Student: The target is a DUF3558 domain-containing protein from Catellatospora, possibly a single domain of it: MRTRLLALMAGGTLLAGCAGPGAAAHEQPPPPVTTPSPPVLSGACLLLDFPRIEQHLGAKLSISGAAVHQKTNTCVARPTDADLPELSISVTPSKADVAVFKDAMLPDGAKAVTGLGRVAYQQTRPAAKGRGPYVEVGWLAGNARLLVLKVTLPVGGDAGALAPEAVELAKEIDRAGV

The starting minibinder is: MEDELDDDDDKSRLDFTGVPNTEQVEKLFESIVKSVLKESPIALELEGKKTEEVDSEDLLKVMLKEFKKWLKRYKKQ

In silico complex, binder last:
């Protein structure tokens, strides 16, 4: 195992290097060229990991906005140079149980999703009036929170083909906890 | 009545990240308002409240107030 206490603060001989580096060394790599702008904070945007979203959905998102209104935390994210694709997630404290969730939340035609929270659904909706199609994943998490993830595609997108990946993204979000 | 309306916590808040200019902020703001308008009635129904408690005009006023506050902070930098 290593135990390096700076005992080599001198570092060995060939390292007179300590002295050398003091003079020559600013060869450190520059700061990362791409400074990730972490979502600045509001709870719902902390749930969004842009690399993971790109991995699951193929969407390269770069800007986001967060809102809190009446205890619902919402984040919306999308590319800098286009209105779509757009991803949103909302998180609301909820005392609903599974039965209330099924009665109040399940849209006609929604499909049950297993392995996500206490109860979950997905639904796709077609494009309408200049808005692309979308997939929605809603679930009741184990710690009294209602979450709704929605991904809206450009016109011509295939929300049905995206739905399994949106569900997997939702599962990752639920496991990370918030 | 206590009236407090908590002026210091749980107020509406708004913030933006990664935006290069105010035009992109405005577009995000519109998207956020639409998302909140859609999701708030669902959350209220799950709590057994009537959906008329989510008045889109009132929501828009609150969100615009937060947007102006954010713009002041942004321009101050």
């Amino acid at each position: 195992m290593r135990t390096r206490l700076l005992a080599l603060m001198a570092g060995g001989t060939l390292l007179a290097g300590c002295a050398g580096p003091g003079a020559a060394a600013h060869e450190q790599p520059p700061p990362p060229v791409t400074t990730p702008s972490p979502p600045v904070l509001s709870g719902a945007c902390l749930l969004l990991d842009f690399p993971r979203i790109e991995q699951h959905l193929g969407a390269k998102l770069s800007i986001s906005g967060a809102a809190v209104h009446q205890k619902t935390n919402t984040c919306v994210a999308r590319p800098t140079d286009a209105d779509l694709p757009e991803l949103s997630i909302s998180v609301t404290p909820s005392k609903a149980d599974v039965a209330v969730f099924k009665d109040a939340m399940l849209p006609d035609g929604a499909k049950a999703v297993t392995g996500l929270g206490r109860v979950a659904y997905q639904q796709t909706r077609p494009a309408a009036k200049g808005r692309g199609p979308y997939v929605e994943v809603g679930w009741l998490a184990g710690n009294a929170r209602l979450l709704v993830l929605k991904v809206t595609l450009p016109v011509g997108g295939d929300a049905g083909a995206l739905a399994p990946e949106a569900v997997e993204l939702a599962k990752e979000i639920d496991r990370a906890g918030v | 009545m206590e009236d407090e309306l908590d002026d210091d916590d749980d107020k509406s808040r708004l913030d933006f990240t990664g935006v290069p200019n105010t035009e992109q902020v405005e577009k995000l703001f519109e998207s956020i308002v639409k998302s909140v308008l859609k999701e708030s009635p669902i959350a209220l129904e799950l709590e057994g409240k009537k959906t008329e408690e989510v008045d889109s005009e009132d929501l828009l006023k609150v969100m615009l107030k937060e947007f102006k506050k954010w713009l002041k902070r942004y321009k101050k930098q």

All structures and outcomes here are model predictions, not experimental measurements.

The first round is L28Y/S40N. In the binder's first helix, Leu28 rests against target Ile63, Ser64, Val76 and Arg78, while Ser40 grazes target His69. What happens?

Tutor: The pair underperforms badly in silico, and the model cannot place the binder reliably. Tyrosine may be too large for that site, but either replacement could be responsible.

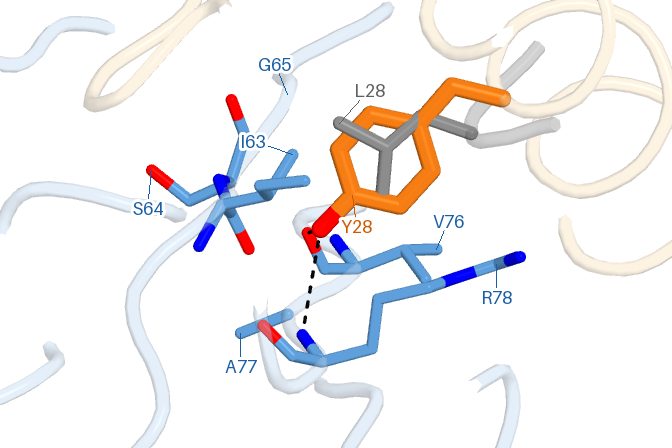
L28Y near target Ile63, Val76 and Arg78, with the old side chain gray, the new one orange and target residues blue. Throughout, dashed lines are the polar contacts of just the one model drawn; the description keeps to bonds found in a majority of the models.

Student: What about T17A? Thr17, on the binder's strand, touches target Val40 and forms a backbone hydrogen bond with target Ser64.

Tutor: The modelled interface improves, making this the best design so far. Alanine keeps both contacts, and binder Asp15 now also reaches target Val40. A smaller side chain may let the strand settle more comfortably.

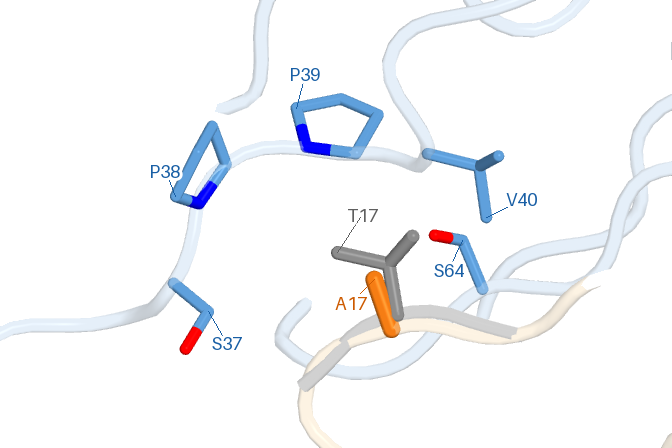
T17A beside target Val40 and Ser64.

Student: And K11F/S40T? Binder Lys11, in a loop, brushes target Val68, and binder Ser40 skims target His69.

Tutor: That is expected to hurt. Phe11 lies against target Ala67 and His69, while Thr40 stays peripheral. Binder Ser12 loses its hydrogen bond to His69 and takes over from its neighbour Arg13 in pairing with target Val68. A disturbed strand may be the cost, though neither replacement is isolated.

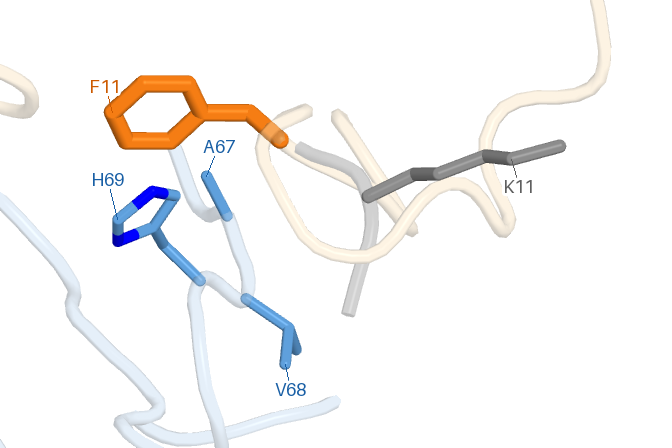
K11F beside target Ala67, Val68 and His69.

Student: Next is M1Q/M63L. Binder Met1 has no lasting target contact, and Met63, in the second helix, just reaches target Ala67.

Tutor: Predicted binding is about the same, so neither is kept. Neither new residue holds a contact, which suggests little is at stake there.

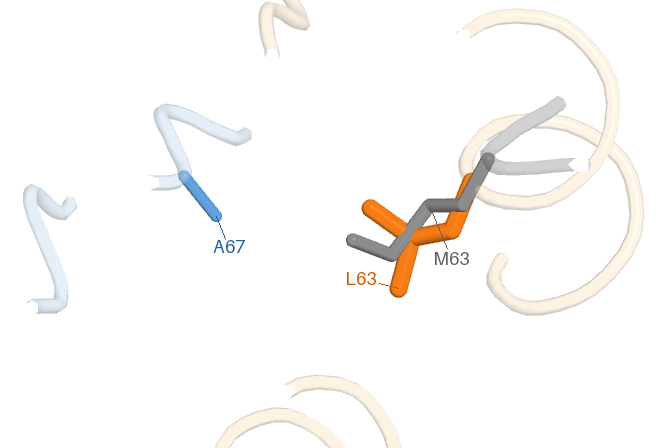
M63L near target Ala67.

Student: What does S12T do? Ser12, on the binder's strand, hydrogen-bonds to target His69.

Tutor: It makes no real difference in silico and is set aside. Threonine also has a hydroxyl and preserves the bond.

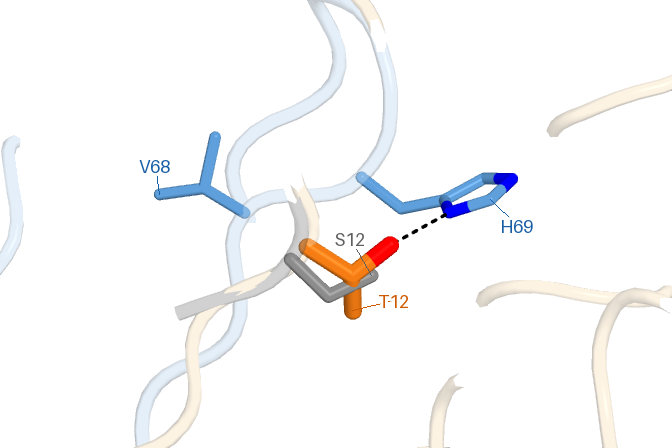
S12T beside target Val68 and His69.

Student: How about L28Y alone, where the leucine nestles among target Ile63, Ser64, Val76 and Arg78?

Tutor: The design is far less likely to bind, by the model. Tyrosine adds hydrogen bonds to the backbone of target Ile63, Val76 and Ala77, yet binder Gln24 loses its bond to target Arg78, and binder Glu39 leaves target Val148. The large ring probably fits only at its neighbours' expense. It could explain the first round by itself.

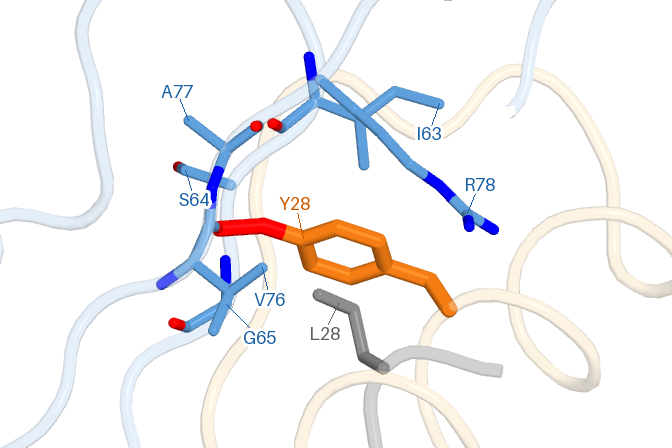
L28Y among target Ile63, Ser64, Val76, Ala77 and Arg78.

Student: Then L14K/E47A? Leu14, on the binder's strand, covers target Ala67, and Glu47, in the first helix, lightly touches target Pro93 and Ser94.

Tutor: This is predicted to weaken binding sharply, leaving no dependable placement. I suspect the charge replacing leucine's hydrophobic contact, but the two replacements are not separated.

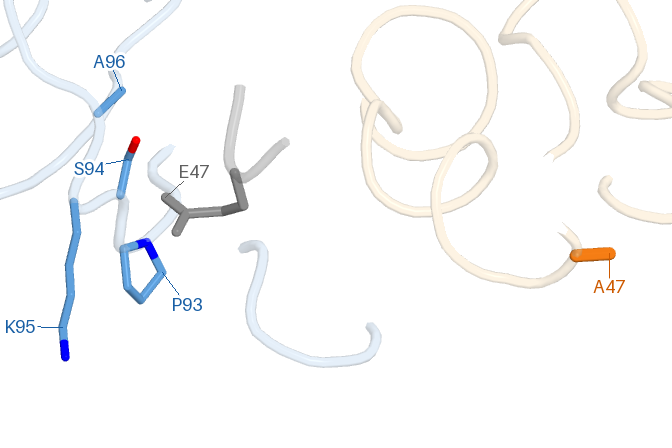
E47A near target Pro93 and Ser94.

Student: What of A17R? Binder Ala17 touches target Val40 and pairs with the backbone of target Ser64.

Tutor: It underperforms in silico. Arginine keeps the backbone bond but lies against target Pro39 and Leu41, and binder Asp15 also trades Val40 for Leu41. Since alanine also beats threonine, this spot seems to prefer something small.

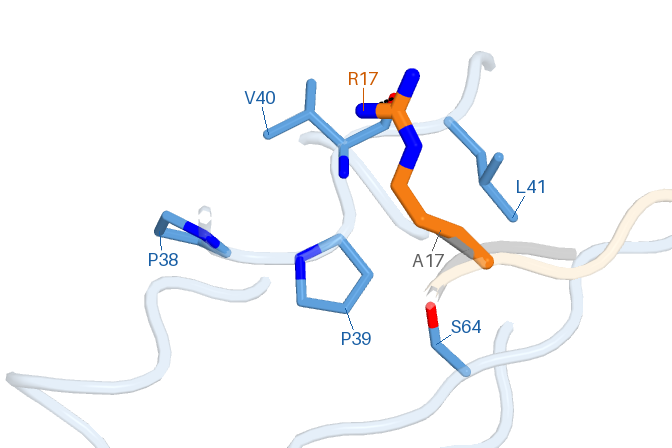
A17R beside target Pro39, Val40, Leu41 and Ser64.

Student: Now D15F/E39D. Binder Asp15 touches target Val40 and pairs with the backbone of target Ala66, while Glu39, in the first helix, leans on target Val148.

Tutor: The modelled interface deteriorates. Phe15 keeps the pairing but moves to target Ser42, and Asp39 exchanges Val148 for a salt bridge with target Lys150. Either lost packing contact might matter.

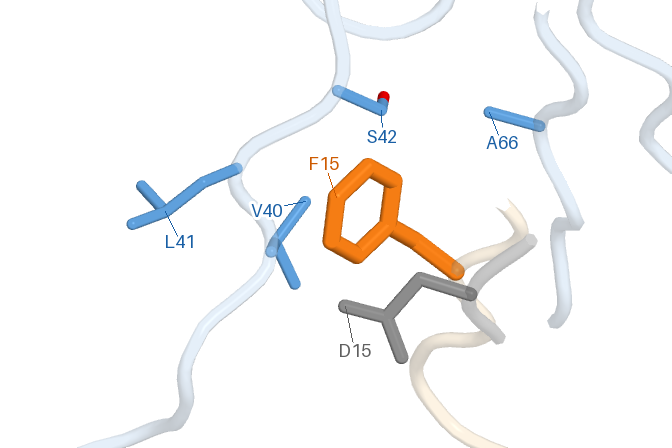
D15F near target Val40, Ser42 and Ala66.

Student: And F16S/L46W? Phe16, on the binder's strand, lies over target Gly65. Leu46, in the first helix, meets target Val100, Phe101, Ala104, Met105 and Leu146.

Tutor: Together they are expected to hurt greatly, and no convincing complex emerges. Serine may leave a gap above the glycine, or tryptophan may overfill the hydrophobic patch, or both.

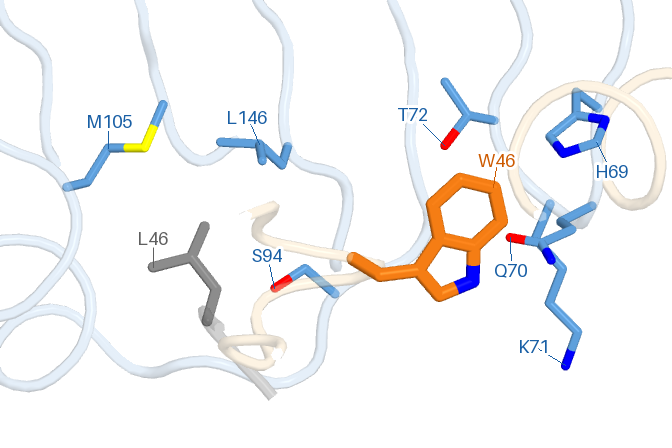
L46W with target Ser94, Met105 and Leu146 among the residues drawn.

Student: What about D15I, at the aspartate that meets target Val40 and Ala66?

Tutor: It underperforms by a wide margin in silico. Isoleucine keeps both contacts, but the binder shifts position, and the contacts do not explain the loss. With the phenylalanine variant also behind, this position may prefer a polar residue.

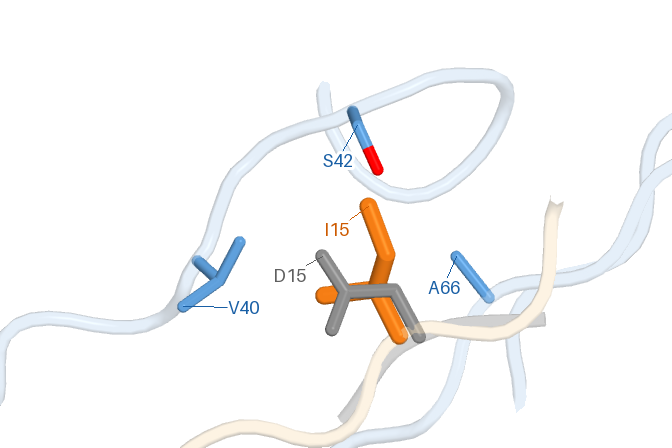
D15I beside target Val40, Ser42 and Ala66.

Student: How does L14S/E47S fare? Again, binder Leu14 covers target Ala67, and binder Glu47 grazes target Pro93 and Ser94.

Tutor: Binding becomes much less likely, by the model, with no trustworthy arrangement. Serine, like lysine, removes the hydrophobic cover from Ala67, a plausible cause, though Glu47 changes both times too.

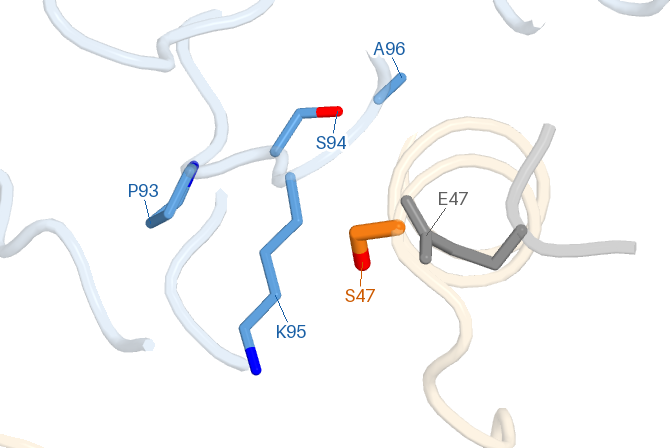
E47S near target Pro93 and Ser94.

Student: Next, E39Q/L46F. Binder Glu39 touches target Val148, and binder Leu46 fills the patch around target Met105.

Tutor: The result is roughly level in silico, and the pair is not kept. Gln39 only skims target Thr74, Ser88 and Ser90. Phe46 retains target Ala104, Met105 and Leu146 and reaches Ala96, so the patch seems to accept a modest ring, unless the effects cancel.

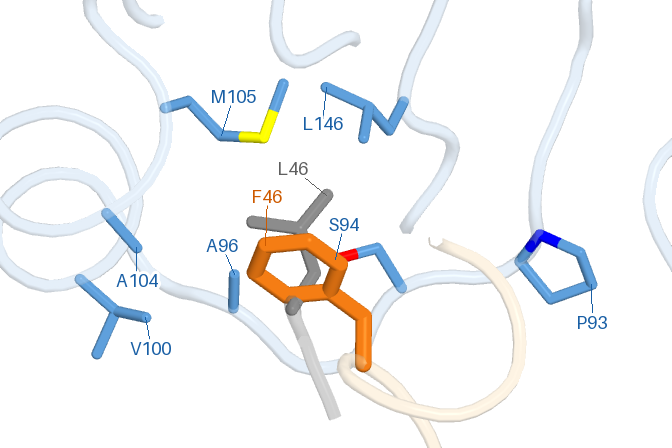
L46F among target Ala96, Ala104, Met105 and Leu146.

Student: And L28M, at the leucine facing target Ile63, Ser64, Val76 and Arg78?

Tutor: That is predicted to weaken binding, though less than tyrosine. Methionine touches the same residues, but binder Asp15 and Ala17 slip off target Val40. Leucine's compact, branched shape probably fits better than a longer chain or a ring.

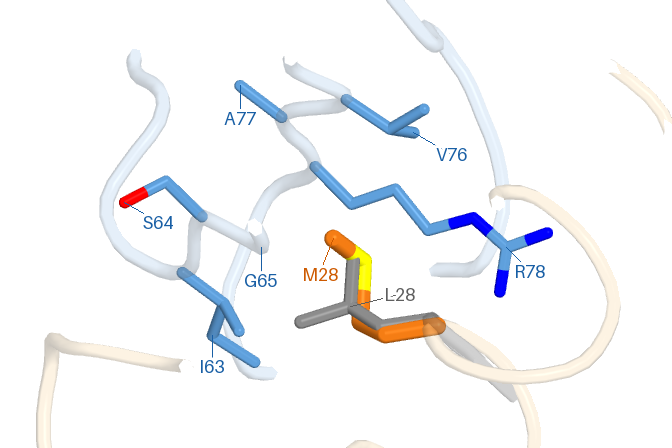
L28M among target Ile63, Ser64, Val76 and Arg78.

Student: What does E47N do, given binder Glu47's faint contact with target Pro93 and Ser94?

Tutor: Predicted binding hardly changes, and it is not adopted. Asparagine makes no lasting contact, so the glutamate looks dispensable. That points toward losing Leu14 as the trouble in the earlier pairs, without proving it.

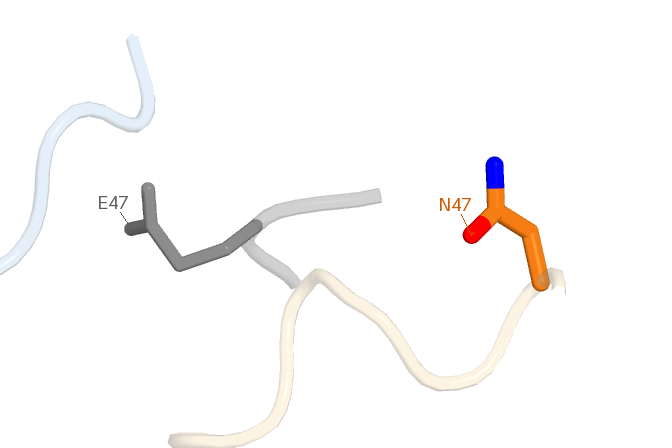
E47N, with no target residue close enough to draw.

Student: What about S12T/E39Q? Binder Ser12 bonds to target His69, and binder Glu39 rests on target Val148.

Tutor: This combination outperforms in silico and becomes the best design so far. Thr12 and Gln39 keep those same contacts. Threonine suits strands, and glutamine removes a negative charge near target Glu136, which may help. But each was in an earlier variant that made no difference, so neither gets sole credit.

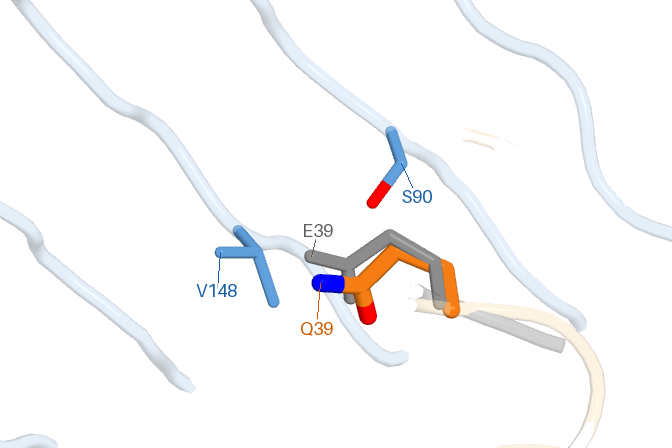
E39Q beside target Ser90 and Val148.

Student: Then Q39D, replacing the glutamine that sits on target Val148?

Tutor: The modelled interface deteriorates. Aspartate hydrogen-bonds to target Ser90 and forms a salt bridge with target Lys150, but leaves Val148, and binder Lys38 loses its salt bridge to target Glu136. As with the earlier Asp39 variant, the shorter side chain seems to give up more than it gains.

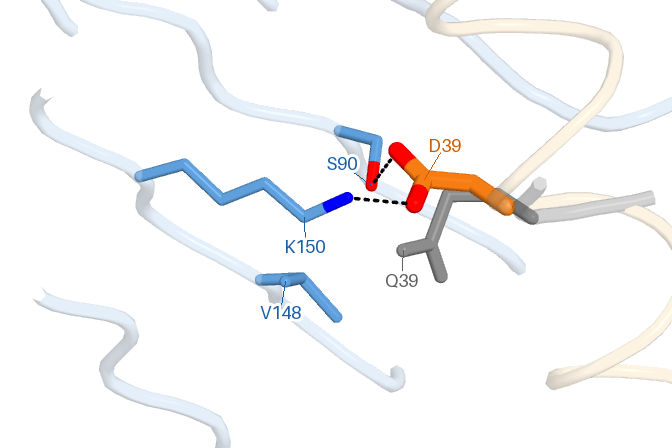
Q39D near target Ser90, Val148 and Lys150.

Student: And S40I/L59Q? Binder Ser40 grazes target His69, and Leu59, in the second helix, presses against it.

Tutor: The pair is predicted to strengthen binding and is kept. Gln59 hydrogen-bonds to target His69 and Gln70, and binder Val62 and Met63 close in on His69, while Ile40 touches only lightly. An amide plausibly suits this polar spot, though its share is not isolated.

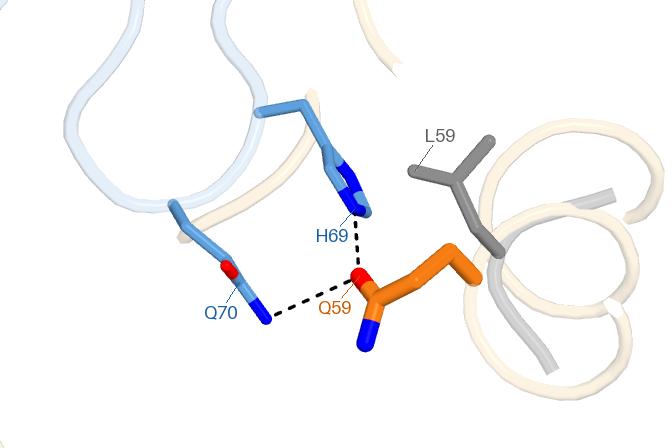
L59Q beside target His69 and Gln70.

Student: Which design comes out best overall?

Tutor: That one, carrying S12T/T17A/E39Q/S40I/L59Q, which far outperforms the start in silico: MEDELDDDDDKTRLDFAGVPNTEQVEKLFESIVKSVLKQIPIALELEGKKTEEVDSEDQLKVMLKEFKKWLKRYKKQ

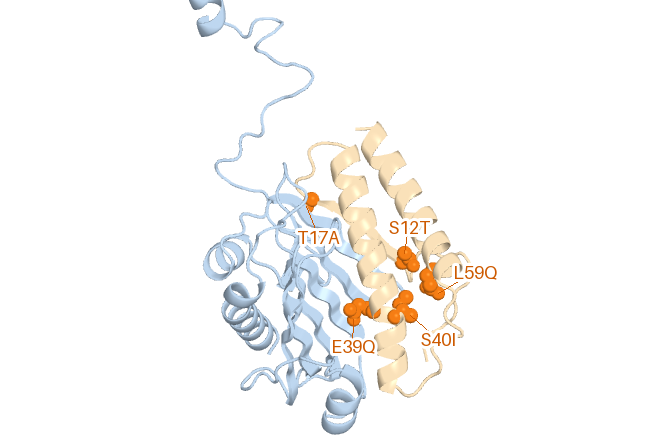
The final complex, with the target pale blue, the binder pale orange and side chains that differ from the start as orange spheres.

Student: So what does this target want from a binder?

Tutor: The predictions favor a strand whose Arg13, Asp15 and Ala17 pair through the backbone with target Val68, Ala66 and Ser64. Along it, they favor a hydroxyl at 12, aspartate at 15 and a small residue at 17, and probably hydrophobic Leu14 and Phe16 over target Ala67 and Gly65.

In the first helix, they favor leucine at 28 between target Ile63 and Val76, glutamine at 39 against target Val148 (alongside binder Thr12), and leucine or perhaps phenylalanine at 46 against target Met105 and Leu146. In the second, they favor Gln59, accompanied by binder Ile40, bonding to target His69 and Gln70.

They disfavor tyrosine or methionine at 28, arginine at 17, isoleucine at 15 and aspartate at 39, even where these bring new hydrogen bonds or a salt bridge.